Designing a minibinder against a HicB-like antitoxin

How does a small protein grip a surface that offers few polar side chains to pair with? This site on a HicB-like antitoxin domain-containing protein from the Terrabacteria group presents strands rich in alanine, valine and glycine, flanked by helices bearing methionine, aromatic and charged residues. A 73-residue minibinder has to suit both the shape and the chemistry of that surface.

Target sequence: MKLVYPAIFYTADEAFAVVVPDLPGCVSGGATLPEAIAMGEDAASGWVLGELEDGKAAPPASRIEDTHPDPEMGEGFVSLLSLDMDAYAAKYGSKSIRKNLTIPAWLNTFAEKKRQYEP

Starting binder, the first lead: PKKGERAVKVRVKVSDEPMLVFLAVLFFLFGIEVEPDPDDPNIIYAYIPEKDYERVKRILEKYGIEFINLDEQ

Predicted starting complex, target first:
């Protein structure tokens, strides 16, 4: 089963915040665009897998042309996330989605980069 | 927050790594200072300027992110 959802990418310097409006509460991001896309697809796949394992259907996807950035979030753009639910379920099915929270090391570097030192 | 600027201290519950990354980018974009909880990796604190609190609250609620205003009377 393959699914496609529109996602909104909000830029902060070189990093991205990602939301998937059709999947309420599905948020993600990354230090680079490739990471943000991969993290977004993984987060959306986990969200959908949780629904399917609860006996619910995956939500219908909105059209990309009906998806718009939230002005309160700032500048953003819309793209698509492609989910392979058969592959995802085979890897993570019958288990909880990601377990323990691990703070990414780049998060500290991202904050230090914005402070800018004057050596 | 800047010296002398009033800020609302908010405790945010982080359920997974994607949410942590999202919040880090969001708060950095808005210039909001954050601190991790020293004992709970699922908790961060945000110091939201009082003037921005209602906007940030709406955004957190929109995305289903649990938080508590620690300064609320």

All structures here are predicted, and every effect on binding is a computed judgment of the modelled interface, not a measurement.

1. Q: What happens with P to L at position 18 and V to L at position 21, both in the binder's first helix? A: The pair is computed to be strongly unfavorable. In the current lead, P18 rests against target S28 and A43, and V21 against target G29 and W106. The mutant cannot be placed reliably. Leucine may be too bulky here, though neither mutation can be singled out.

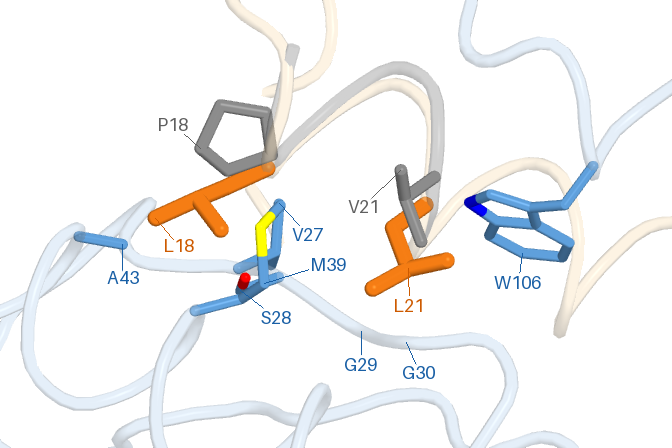
P to L at position 18 and V to L at position 21, overlaid on the lead's pose near target S28, G29, A43 and W106, with old side chains gray, new ones orange and target residues blue. Dashes in these pictures mark polar contacts in a single prediction; the text counts only contacts that most of the models share.

2. Q: How does P to S at position 18 fare? A: It is computed to be strongly unfavorable. Proline's fit against target S28 and A43 gives way to an uncertain binding arrangement. Its compact nonpolar ring, or its rigidity near the start of the helix, probably supplies something that serine cannot.

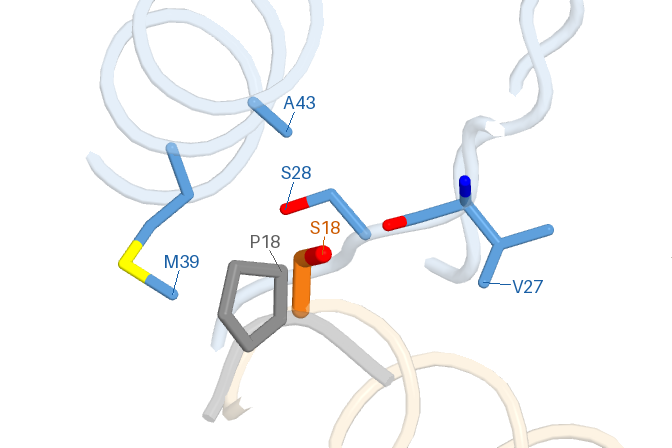
P to S at position 18, overlaid on the lead's pose beside target S28, M39 and A43.

3. Q: What about V to E at position 25 in the first helix, with R to Y at position 55 in the second? A: Together they are computed to be highly unfavorable. V25 lies on target A15, F16 and A17, whereas R55 only grazes target E72. No dependable complex emerges. Burying a charge on that nonpolar patch is a plausible cause, but it is not tested separately.

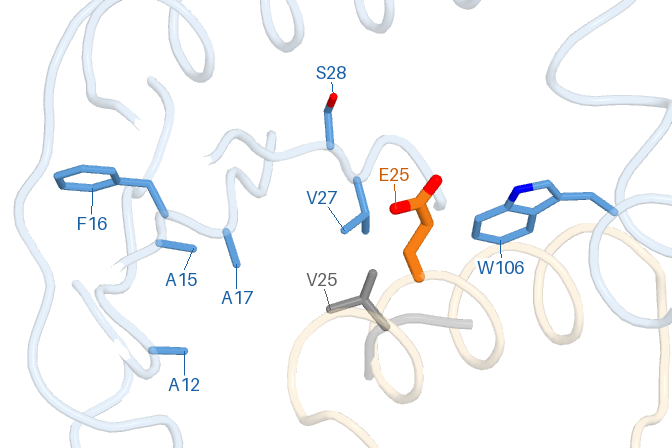
V to E at position 25, with target A15, F16 and A17.

4. Q: What follows from L to F at position 29 in the first helix and I to R at position 59 in the second? A: This mutant is computed to be strongly unfavorable. The lead's L29 touches target A12, and I59 sits against target E72 and M73. The mutant's placement is unclear, so crowding by the ring and a charge beside methionine both remain possible explanations.

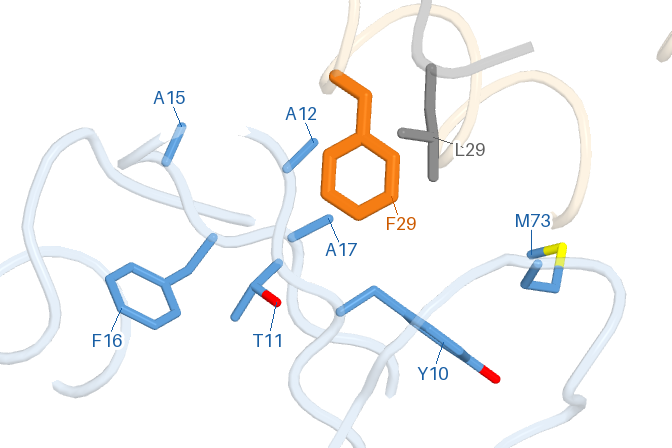
L to F at position 29, near target Y10, T11 and A12.

5. Q: How does the first helix take F to Q at position 22 and F to L at position 28? A: The combination is computed to be very unfavorable. F22 spans target A17, V19, V27, S28 and M73, while F28 meets target F110 and K114. Without these rings, the binder finds no convincing position, perhaps because too much nonpolar contact is lost.

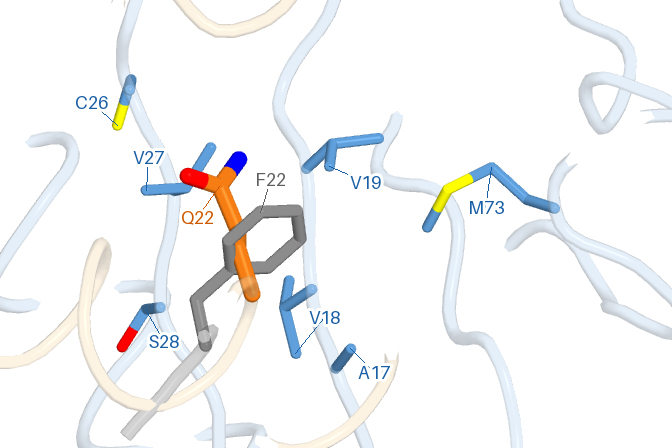
F to Q at position 22, overlaid on the lead's pose among target A17, V19, V27 and M73.

6. Q: What does F to W at position 22 do? A: Tryptophan is computed to be strongly unfavorable. Phenylalanine fits between the target's strands and its M73, but the mutant has no trustworthy docking arrangement. Being aromatic seems insufficient here, and ring size and shape probably matter too.

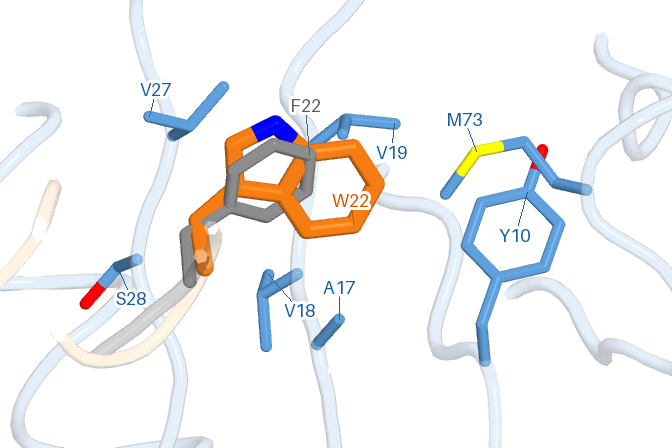
F to W at position 22, overlaid on the lead's pose with target A17, V19, V27 and M73.

7. Q: What is the effect of R to P at position 55? A: It is computed to be unfavorable. Arginine brushes target E72, while proline keeps no consistent contact. Losing a positive charge near glutamate may contribute, and proline, which lacks a backbone NH, may also disturb the second helix.

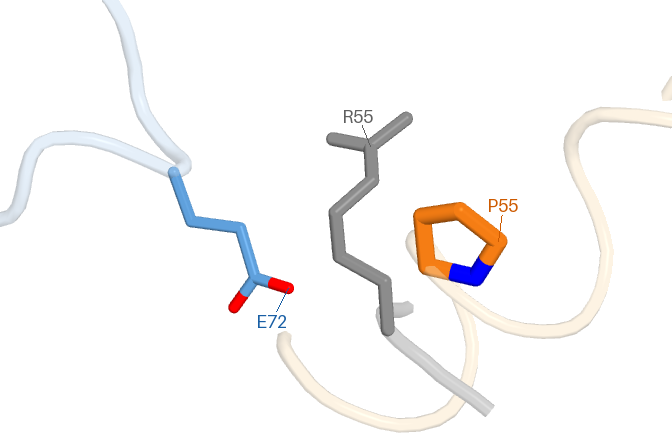
R to P at position 55, beside target E72.

8. Q: How does D to A at position 16, in the loop before the first helix, turn out? A: The mutation is computed to be unfavorable. Either residue only skims target L101, but binder L20 loses its contact with that leucine. Aspartate often caps the start of a helix, so the cost may be indirect.

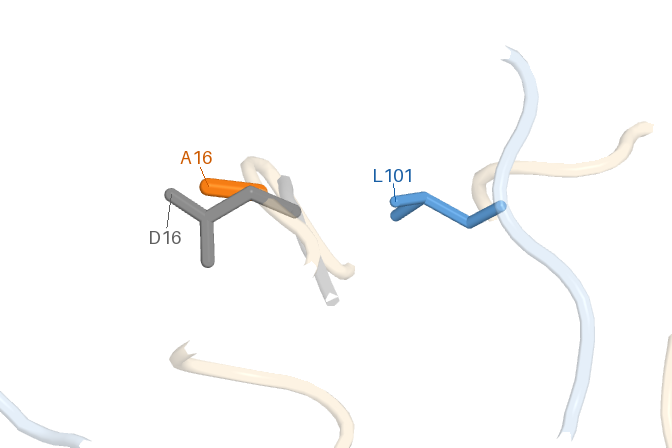
D to A at position 16, near target L101.

9. Q: What about N to D at position 42, in another binder loop? A: This is computed to be strongly unfavorable. N42 makes only glancing contact with target L101, yet the mutant cannot be positioned with confidence. The mutation adds a negative charge, but the contacts do not explain so large an effect.

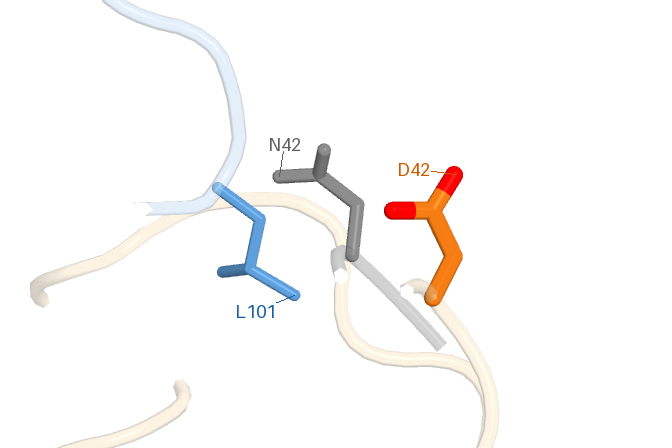
N to D at position 42, with target L101.

10. Q: What comes of F to H at position 30 in the first helix, plus P to K at position 41 in a loop? A: The two are computed to be unfavorable. F30 lightly touches target E72 and M73, and P41 just reaches target L101. The mutant's binding mode is uncertain, and these marginal contacts do not reveal which mutation matters.

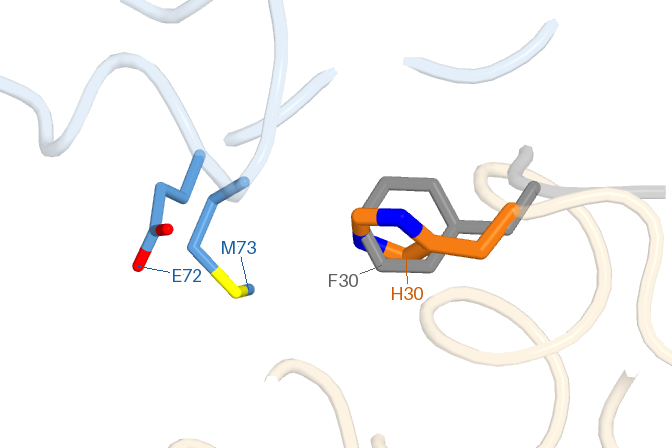
F to H at position 30, near target E72 and M73.

11. Q: And L to Q at position 29 together with F to H at position 30? A: This pairing is computed to be roughly neutral. Q29 trades leucine's contact with target A12 for a hydrogen bond to the backbone of target T11, and H30 bonds to the backbone of target E72. Nearby packing shifts, with binder P18 exchanging target A43 for M39. The new bonds may only repay the cost of stripping water from polar groups. The starting design remains the current lead.

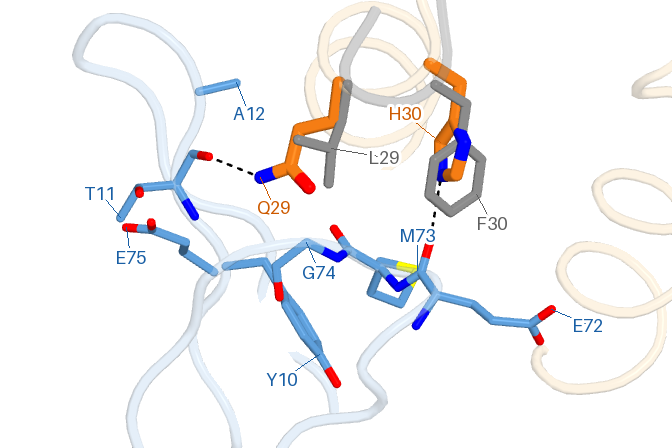
L to Q at position 29 and F to H at position 30, with target T11, A12, E72 and M73.

12. Q: What happens with V to A at position 25 and L to F at position 26, neighbors in the first helix? A: The pair is computed to be strongly favorable, and both mutations are carried forward into the current lead. A25 keeps target F16 and A17 but lets go of A15, while F26 takes over leucine's contact with target M73. Elsewhere, binder F28 gains target A15, binder L29 gains target Y10, and binder L20 exchanges target L107 for P104. Shrinking one side chain while enlarging the next may let the helix seat better, although neither can take the credit alone.

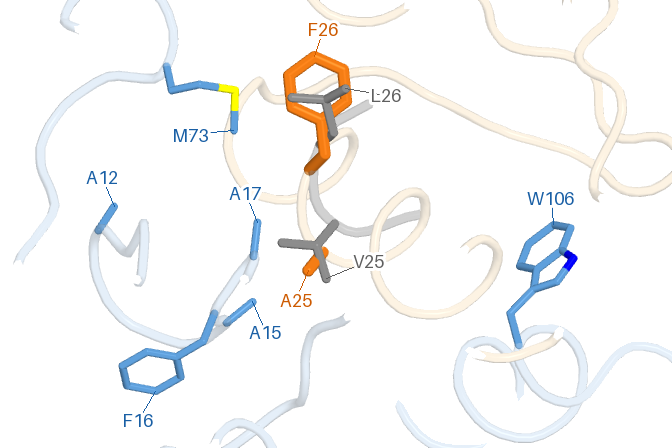
V to A at position 25 and L to F at position 26, with target A15, F16, A17 and M73.

13. Q: How does this lead respond to L to A at position 20 and F to W at position 22, both in the first helix? A: The mutant is computed to be highly unfavorable. A20 loses leucine's hold on target P104, while W22 reaches the same target residues as phenylalanine. Mutant 6 suggests that tryptophan fits poorly, though the lost leucine may add to the cost.

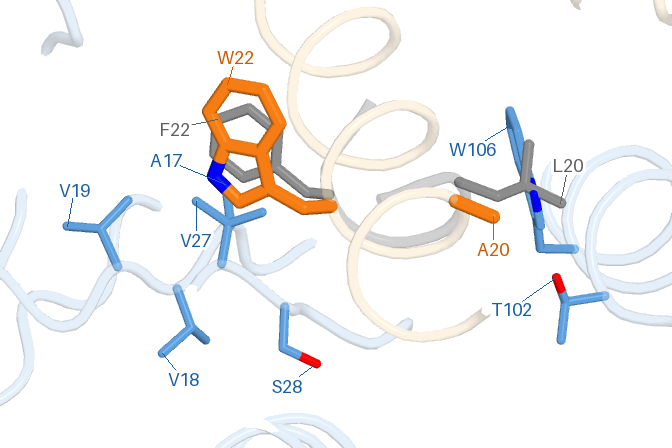
L to A at position 20 and F to W at position 22, with target A17, V19, V27, T102 and W106.

14. Q: What does F to Y at position 26 do? A: The added hydroxyl is computed to be strongly unfavorable. The ring still lies against target M73, and binder V21 even gains target M39, so the contacts alone do not account for the result. One possibility is that the hydroxyl is buried without a hydrogen-bond partner.

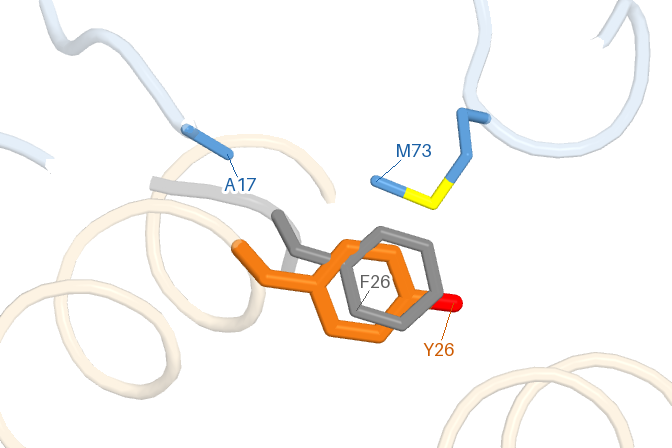
F to Y at position 26, beside target A17 and M73.

15. Q: How does V to T at position 21 fare? A: It is computed to be favorable and joins the current lead. Where valine rests only on target G29, threonine also hydrogen-bonds to that residue's backbone and touches target M39 and W106. Binder P18 gains target M39, and binder M19 gains target V27. Threonine probably suits the spot because it keeps valine's branched shape while offering a hydroxyl to the backbone that glycine leaves exposed.

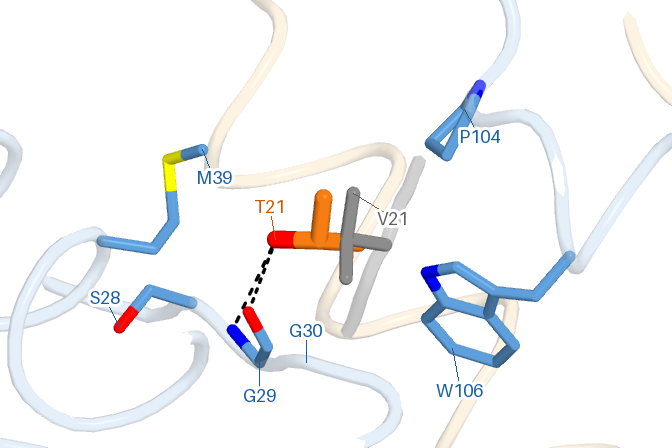
V to T at position 21, with target G29, M39 and W106.

16. Q: What is the effect of E to D at position 33, in a binder loop? A: It is computed to be about neutral and is not kept. A faint contact with target K114 becomes a salt bridge. Meanwhile binder A24 swaps target L107 for F110, and binder L20 loses target P104. These changes may offset one another.

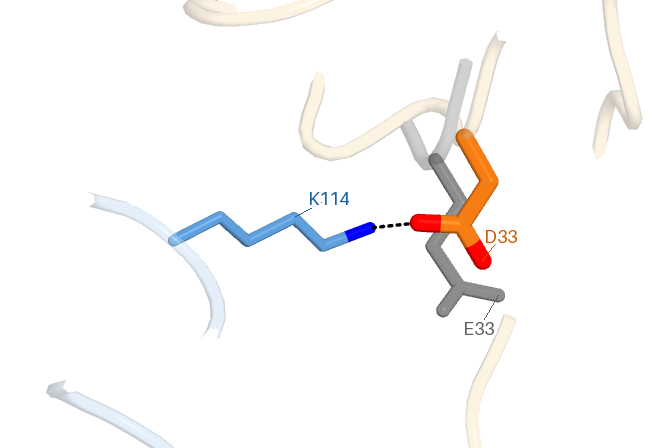
E to D at position 33, beside target K114.

17. Q: What follows from F to E at position 22 and F to I at position 26? A: Together they are computed to be strongly unfavorable. Both rings touch target M73 in the current lead, with F22 also covering the target's strands, and the mutant has no reliable placement. A charge on that nonpolar surface is a likely problem, but isoleucine's share is unknown.

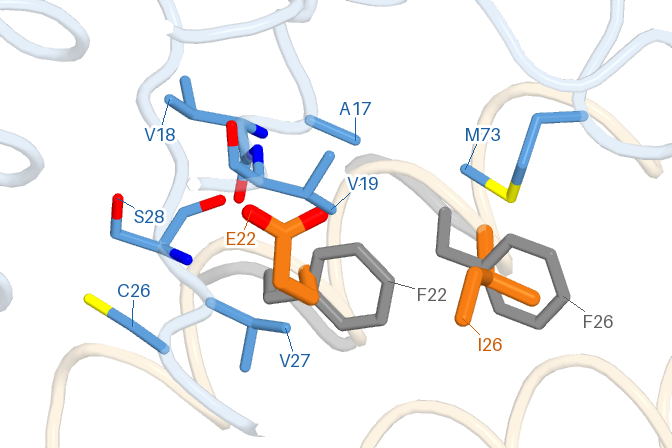
F to E at position 22 and F to I at position 26, overlaid on the lead's pose near target A17, V19, V27 and M73.

The best design is mutant 15, carrying V to T at position 21, V to A at position 25 and L to F at position 26. Its interface is confidently predicted and is computed to be far more favorable than the starting one.

Final binder: PKKGERAVKVRVKVSDEPMLTFLAAFFFLFGIEVEPDPDDPNIIYAYIPEKDYERVKRILEKYGIEFINLDEQ

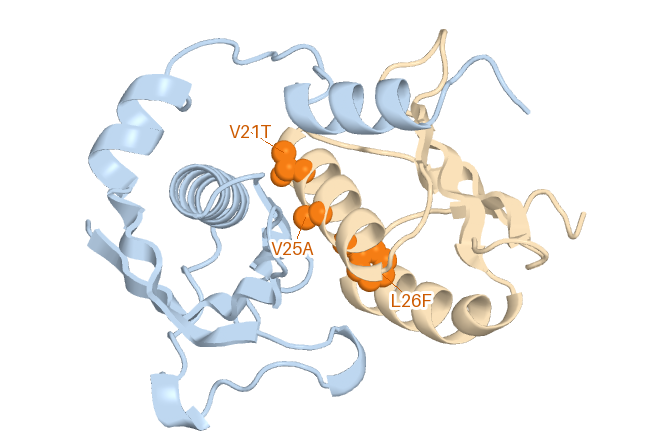
The final complex, with the target pale blue, the binder pale orange and the side chains that differ from the start as orange spheres.

What does this target want from a binder? The predictions favor a mostly nonpolar helix laid across its strands, with phenylalanine at position 22 between target A17, V19, V27, S28 and M73. They favor proline at 18 against target S28, M39 and A43, and threonine at 21 bonding to the backbone of target G29. They also favor, as a pair, a small alanine at 25 over target F16 and A17 and a phenylalanine at 26 against target M73.

Around that center, the final model places binder L20, F28 and L29 against target P104, F110 and Y10, respectively. In the second helix, I59 and Y63 extend the packing, while R58 and K62 form salt bridges with target E72 and D70, though none of these surrounding positions is tested alone.

The predictions argue against serine at 18, tryptophan at 22, tyrosine at 26 and proline at 55, and, less directly, against glutamate at 22 or 25. They favor keeping binder loop residues D16 and N42 despite their slight contacts, and show no clear gain from extra polar bonds at the edge of the interface.